Interviewer: This site mixes exposed strand backbone, greasy side chains and charges of both signs. How does a binder pay for stripping water from such a surface? Our target is a DUF5659 domain-containing protein from Thermotogales.

The target sequence: MREMSDFEKLSSMLIQYAAMLNTKIWICEKIGRRLSCIARAGDERYTESFIVYEDEKYLMFAEREIDEDEYVLIREIIERVKEMREPSESSDLKE

The starting nanobody, numbered sequentially along its chain: QVQLVESGGGLVQAGGSLRLSCAASGRTSGINIMGWFRQAPGKEREFVAAIIVISGSTYYADSVKGRFTISRDNAKNTVYLQMNSLKPEDTAVYYCAANRYVGPDGDPFGNFNYWGQGTQVTVSS

Predicted starting complex, target first:
């Protein structure tokens, strides 16, 4: 039995939200001015995208504008991303 | 279809200040990023500063950090570039730029779709 990667875990979570919003969604982590995508719901093809969320660490993109009443889902997505990437345990302690 | 109109350029002595403005009109909903580029004679256009519309986060080229400040008037779809401590090397045509669509890969500031006509800034020594 293979453990899912962090990318696969985040992407599996994201698929439900992408279906509810009827759009592809990408989430990327900022590394300076560059982006490293950490989750994707949708195919790999380059398409036009809209920034729907941004903070110090993350950018989130969708293929369409998100209506004001839909932003509750955007907030839920980012909350779950932060929970999955920033656990409360101290498992990252060095030896 | 977005129209960008720059203003505020001119001639200024080294050490002086200028404030550039860029007003966006037309179909402005969905603009993701607004920013400033500049092009000196005989050189390639270079990034100066950008602001992400939804969050207000700002980004600067190393050559202007601490001297230039980008800001945005939320109510008017207008961005500003406050340029302080100007040097002769800042002489260029300054272009306002906007991006309604951003690909998730690479440098998000490399794919601007809309450009103004430019405003000349000349810094005398």
């Amino acid at each position: 039995m293979r453990e899912m990667s962090d990318f696969e875990k985040l992407s599996s979570m994201l698929i439900q939200y992408a279906a509810m919003l009827n759009t592809k969604i990408w989430i990327c982590e900022k590394i300076g001015r560059r982006l490293s995508c950490i989750a994707r719901a949708g195919d790999e093809r380059y398409t036009e995208s809209f920034i729907v969320y941004e903070d110090e660490k993350y950018l989130m993109f969708a293929e369409r504008e998100i209506d004001e009443d839909e932003y509750v889902l955007i907030r839920e997505i980012i909350e779950r991303v932060k929970e999955m990437r920033e656990p409360s345990e101290s498992s990252d302690l060095k030896e | 279809q977005v129209q960008l109109v720059e203003s505020g350029g001119g001639l200024v002595q080294a050490g002086g200040s200028l404030r550039l403005s860029c007003a966006a009109s037309g179909r402005t909903s969905g603009i993701n990023i607004m920013g400033w580029f500049r092009q000196a004679p005989g050189k390639e256009r270079e990034f100066v500063a950008a602001i992400i519309v939804i969050s207000g986060s700002t980004y600067y080229a190393d050559s202007v950090k601490g001297r230039f400040t980008i800001s945005r008037d939320n109510a008017k779809n207008t961005v500003y570039l406050q340029m302080n401590s100007l040097k002769p090397e800042d002489t260029a045509v300054y272009y306002c730029a906007a991006n309604r669509y951003v690909g998730p890969d690479g440098d998000p500031f490399g794919n601007f779709n809309y450009w103004g006509q430019g405003t000349q800034v000349t810094v005398s020594s």

Designer: It has to replace that water with hydrogen bonds and snug packing. Every structure and outcome here is computed, and none is measured. Each round compares one swap with the current lead, initially the starting nanobody, which has no reliable modelled pose.

Interviewer: Take I54R in the binder's CDR2, where the isoleucine has no dependable contacts yet. How does it change binding?

Designer: It erodes predicted binding, so I54 stays. The variant has no reliable pose either, leaving no contacts to explain why.

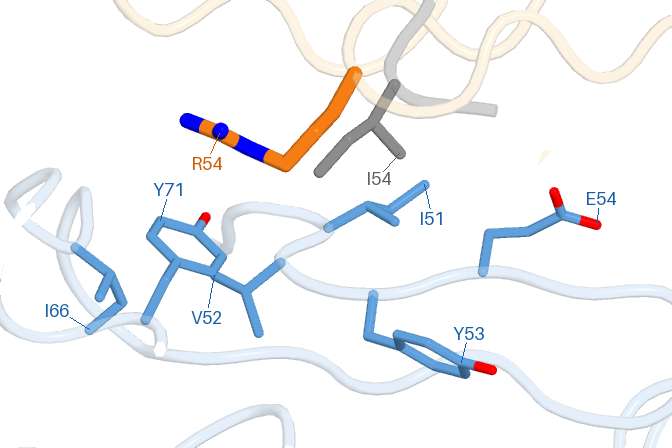
I54R near target I51, V52, E54 and Y71, with the old side chain gray, the new one orange and target residues blue. Dashes in these pictures mark polar contacts in a single prediction; a bond that most other predictions lack is treated as absent in the text.

Interviewer: P108 in CDR3 also lacks defined contacts. How does P108L affect the favourability of binding?

Designer: It goes up sharply in the prediction, making this the current lead. A credible pose appears, with L108 packing against target R33 and L35 and forming a backbone hydrogen bond with R33. Proline lacks an amide hydrogen and restricts the backbone, so leucine probably permits strand-like pairing while adding nonpolar surface.

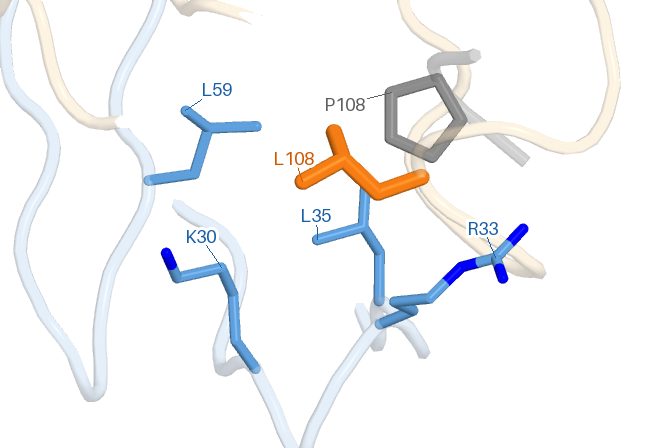
P108L beside target K30, R33, L35 and L59.

Interviewer: In CDR1, N32 hydrogen-bonds to the backbone of target S49 and I51 and lies against F50 and I51. Is N32K a stronger binder?

Designer: No, it's predicted to be far weaker, and the pose becomes uncertain. Asparagine's short amide can both donate and accept hydrogen bonds, an arrangement that a long, charged lysine probably cannot copy.

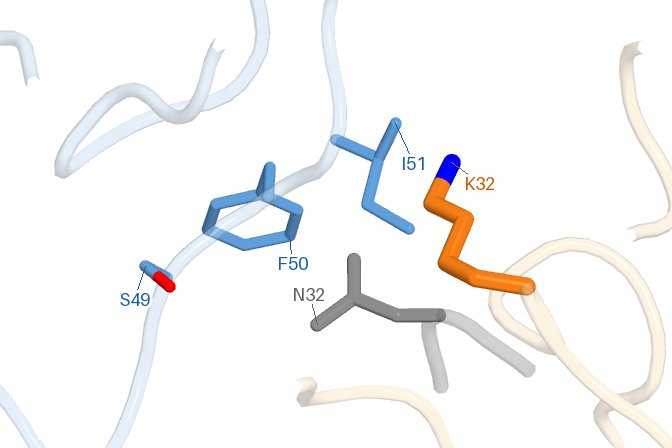
N32K beside target S49, F50 and I51.

Interviewer: G106 in CDR3 pairs its backbone with that of target L35. Does G106E weaken or strengthen binding?

Designer: Neither; predicted binding is steady, and glycine stays. E106 only grazes target R33, R34 and L35. The L35 bond goes, as do those from binder P104 and D105 to target C37, while binder I54 gains contact with target V52. That contact, or attraction to the arginines, may offset the losses.

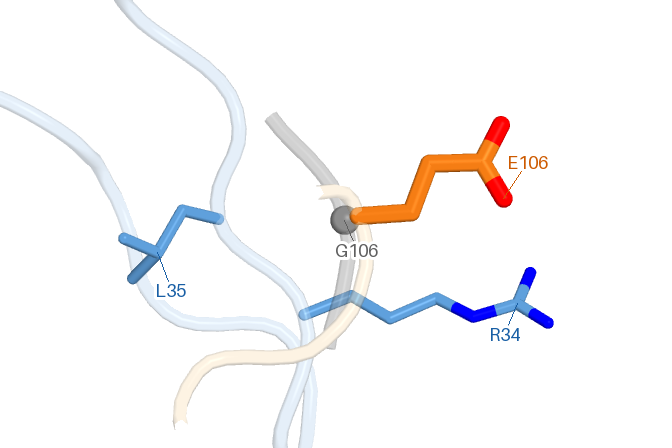
G106E beside target R34 and L35.

Interviewer: Its neighbour D105 hydrogen-bonds to the backbone of target C37. Does D105M gain or lose affinity?

Designer: Neither; computed affinity is roughly conserved, so the lead stands. M105 rests against C37 instead. Binder P104 loses its C37 bond, Y101 shifts its packing from target Y46 to E48, and I54 meets target V52 as I52 leaves target I51. It looks like an even trade.

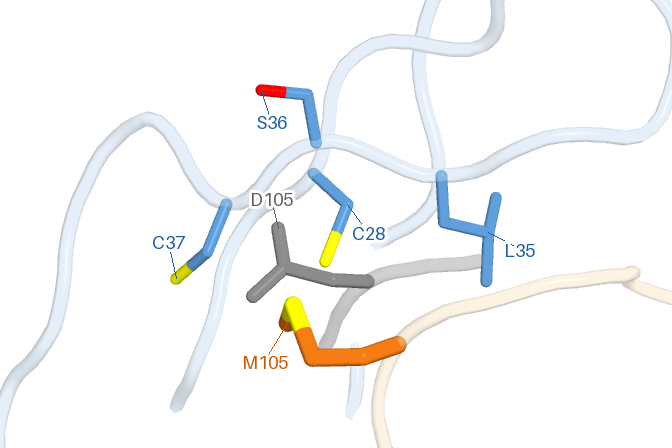
D105M beside target L35, S36 and C37.

Interviewer: What happens with N32I, replacing the amide that bonds to target S49 and I51?

Designer: Predicted binding falls steeply, and no trustworthy pose remains. Isoleucine might seem suited to target F50 and I51, but its side chain cannot hydrogen-bond, which is probably what matters here.

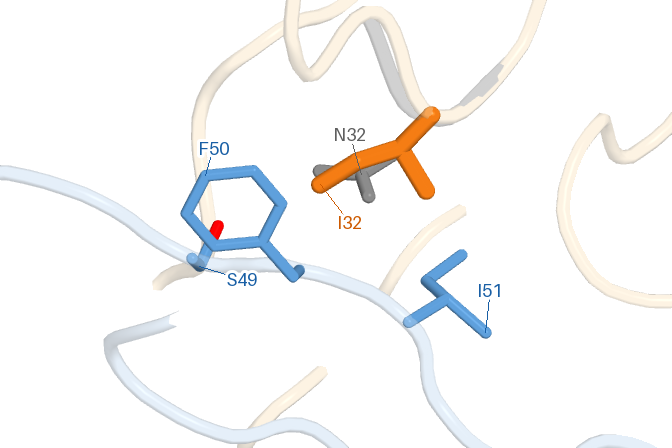
N32I laid onto the earlier design's pose, beside target S49, F50 and I51.

Interviewer: G103 in CDR3 just brushes target L35 and Y46. What does G103K do to binding?

Designer: It boosts predicted binding and joins P108L in the current lead. K103 still only brushes those residues, so its own contacts don't explain the gain. Binder I54 now packs against target V52 and Y71, which suggests an indirect effect on how the nanobody sits.

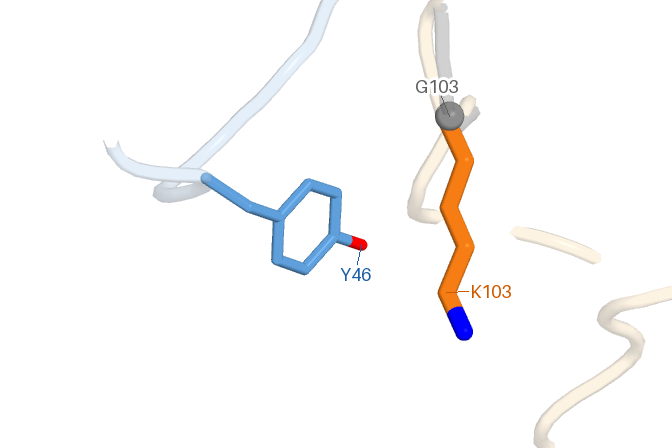
G103K near target Y46.

Interviewer: D105A removes the aspartate that bonds to target C37. How is the favourability of binding affected?

Designer: It's essentially unaffected in the model, and the swap isn't kept. A105 makes only glancing contact with target L35, so the C37 bond seems dispensable.

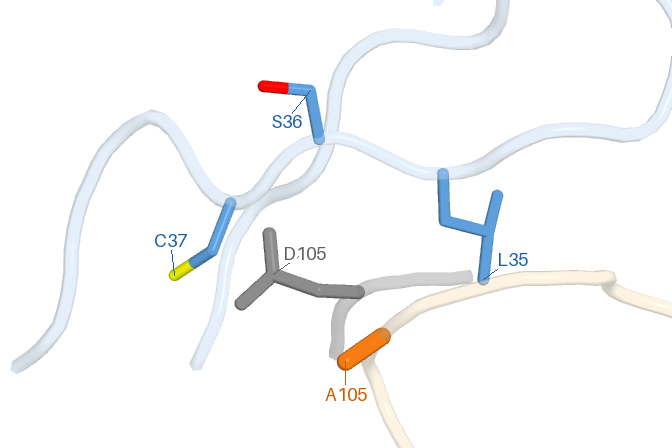
D105A beside target L35, S36 and C37.

Interviewer: L108 pairs with the backbone of target R33 and packs against R33 and L35. Is L108G a stronger binder?

Designer: No, it's predicted to be much weaker, with no dependable pose. Glycine has the amide hydrogen that proline lacks, so that alone seems insufficient. Leucine's packing, and its lower flexibility than glycine, probably matter too.

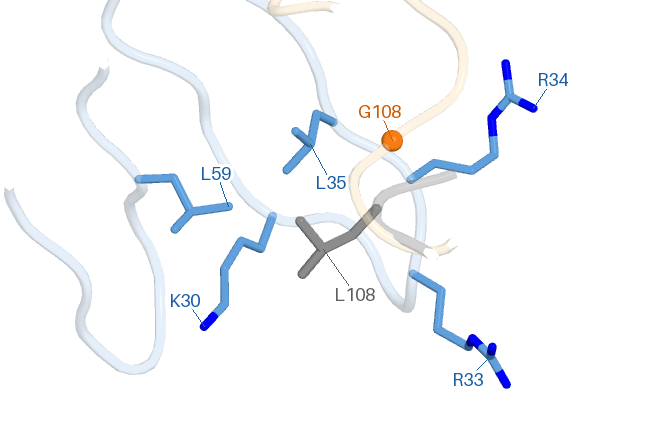
L108G beside target R33, R34, L35 and L59.

Interviewer: Does D105S, putting a hydroxyl where aspartate bonds to target C37, weaken or strengthen binding?

Designer: Neither; the prediction holds steady, and D105 remains. Serine skims target L35 without recreating the bond. With methionine and alanine also tolerated, neither charge nor size seems important here.

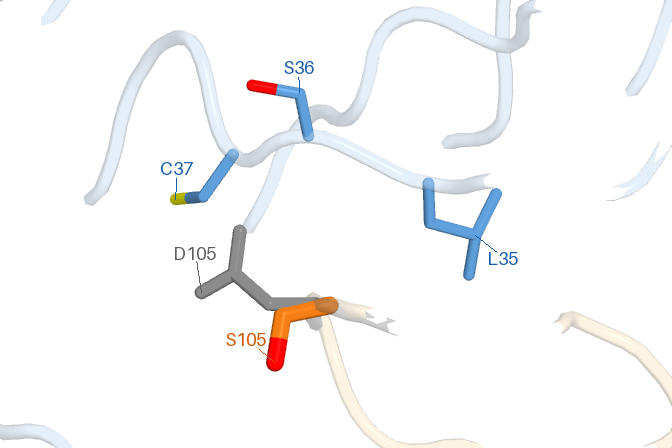
D105S beside target L35, S36 and C37.

Interviewer: Y101 in CDR3 lies against target Y46 and E48. Does Y101L gain or lose affinity?

Designer: It gains a great deal of predicted affinity, and the current lead becomes Y101L/G103K/P108L. L101 packs against target Y46 and T47. Binder R100 gains a backbone hydrogen bond to target S49, and V102 now rests on S49 too. A smaller aliphatic side chain probably lets this stretch settle closer to the target.

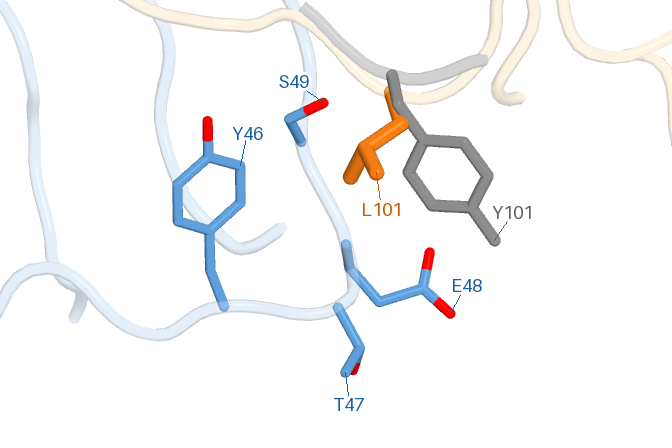
Y101L beside target Y46, T47, E48 and S49.

Interviewer: What happens with L101N, given leucine's packing against target Y46 and T47?

Designer: Binding likely goes down, so leucine stays. N101 hydrogen-bonds to the backbone of target S49, and binder P104 gains contact with target Y46. But binder R100 loses its S49 bond, while V102 loses its Y46 bond and S49 packing. The polar side chain may compete with its neighbours for the target's backbone.

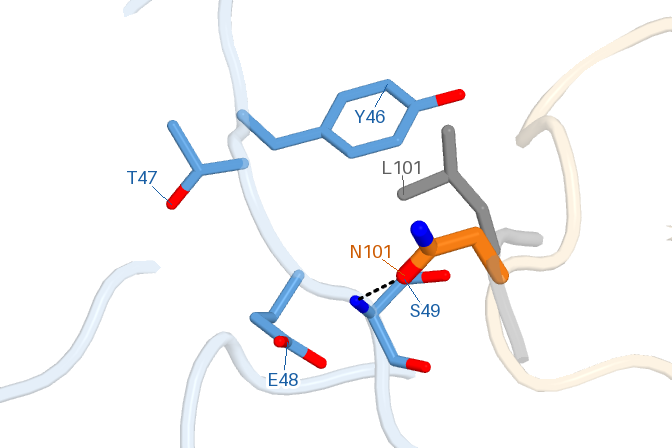
L101N beside target Y46, T47, E48 and S49.

Interviewer: In CDR2, S55 touches and hydrogen-bonds to target E54. How does S55K change binding?

Designer: It erodes predicted binding and is dropped. K55 hardly reaches target E54 and D55, and binder Y59 loses its own bond to E54. Opposite charges look attractive on paper, but the short hydroxyl apparently fits this hydrogen-bond network better.

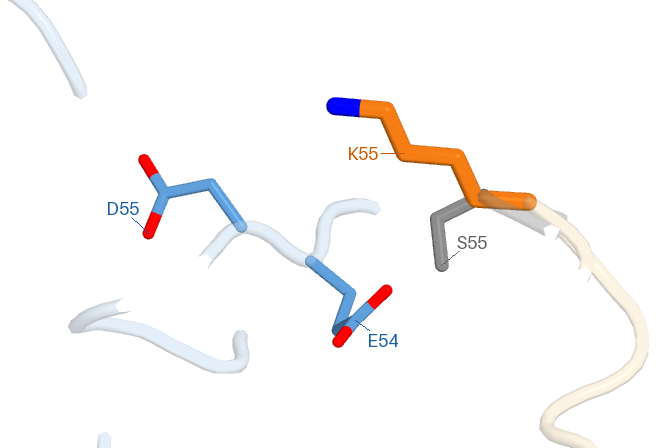
S55K beside target E54 and D55.

Interviewer: L101V shortens the side chain lying against target Y46 and T47. How does the favourability of binding respond?

Designer: The computed value is about the same, and L101 is retained. Valine only lightly touches target Y46, T47 and S49, and binder V102 loses its S49 packing, but the neighbouring backbone bonds survive. Preserving those seems to matter more than tight packing at 101.

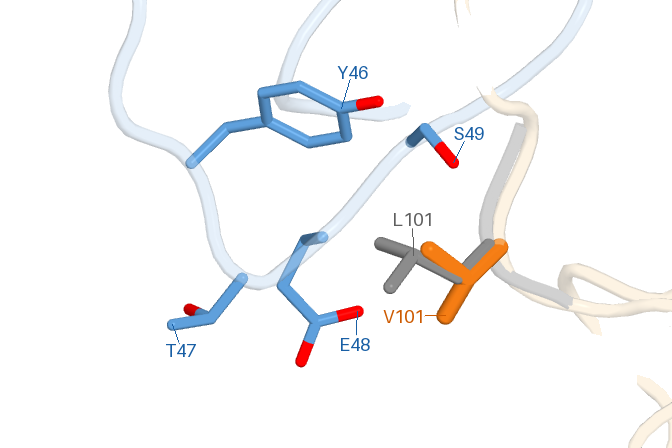
L101V beside target Y46, T47, E48 and S49.

Interviewer: Leucine is close to asparagine in shape. With N32 bonding to target S49 and I51, is N32L a stronger binder?

Designer: No, it's far weaker in the prediction, and the pose is again unreliable. Similar shape doesn't suffice, which supports the inference that the amide's hydrogen bonds anchor this spot.

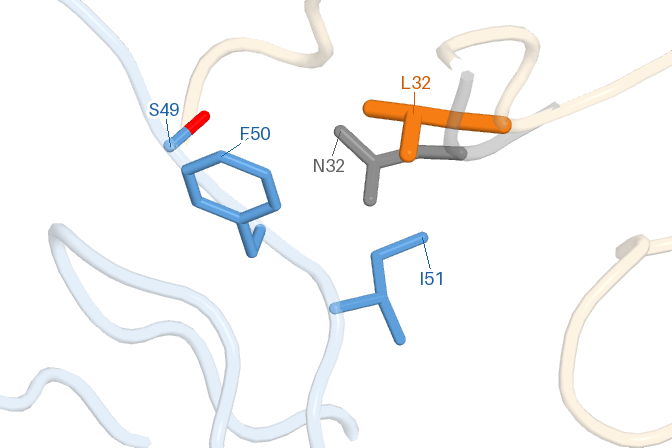
N32L beside target S49, F50 and I51.

Interviewer: Does G106K, at the glycine paired with target L35, weaken or strengthen binding?

Designer: It greatly weakens predicted binding, so G106 stays. K106 merely grazes target R33 and L35, losing the backbone bond. Binder I33 gains contact with target I51, but R100 loses its bond to target S49, and L101 and V102 lose their hold on target Y46. Glutamate also broke the L35 bond yet was tolerated, so repulsion from target R33 and R34 may contribute, although those swaps were made on different leads.

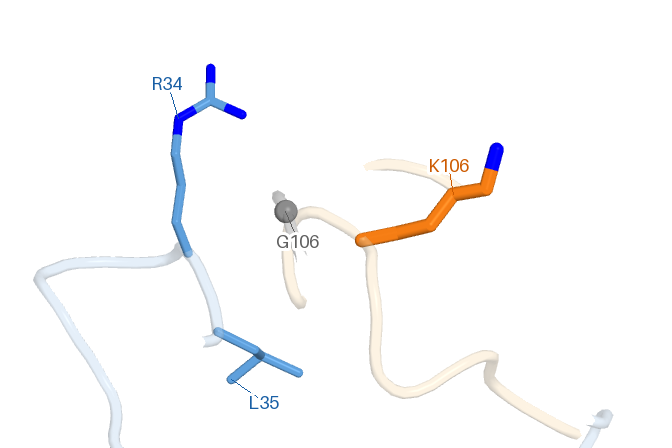
G106K beside target R34 and L35.

Interviewer: Which design comes out best overall?

Designer: Y101L/G103K/P108L, with a confidently modelled interface and far better predicted binding than the start.

Its sequence: QVQLVESGGGLVQAGGSLRLSCAASGRTSGINIMGWFRQAPGKEREFVAAIIVISGSTYYADSVKGRFTISRDNAKNTVYLQMNSLKPEDTAVYYCAANRLVKPDGDLFGNFNYWGQGTQVTVSS

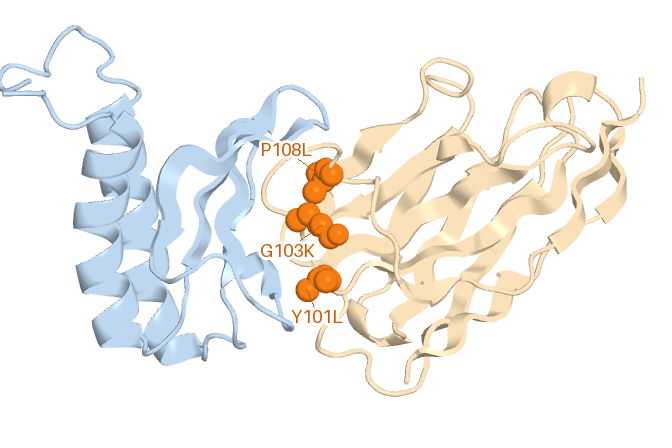
The final complex, with the target pale blue, the binder pale orange and side chains that differ from the start as orange spheres.

Interviewer: So what does this target want from a binder?

Designer: The predictions favour a CDR3 that follows its exposed backbone. Binder P104, G106 and L108 pair with target C37, L35 and R33, while R100 and V102 bond to the stretch from target Y46 to S49. They favour leucine at 108, a modest aliphatic residue at 101 and lysine over glycine at 103, while 105 is permissive. Binder V102 and P104 also cover target F61, and D107 forms a salt bridge with target R33, though none of these was varied.

Outside CDR3, the models favour asparagine at binder 32 for the backbone of target S49 and I51, nonpolar I54 against target I51 and V52, and a small hydroxyl at 55, joining S57 and Y59 around target E54. They argue against proline or glycine at 108, tyrosine or asparagine at 101, aliphatic replacements at 32, and positive charge at 32, 54, 55 or 106.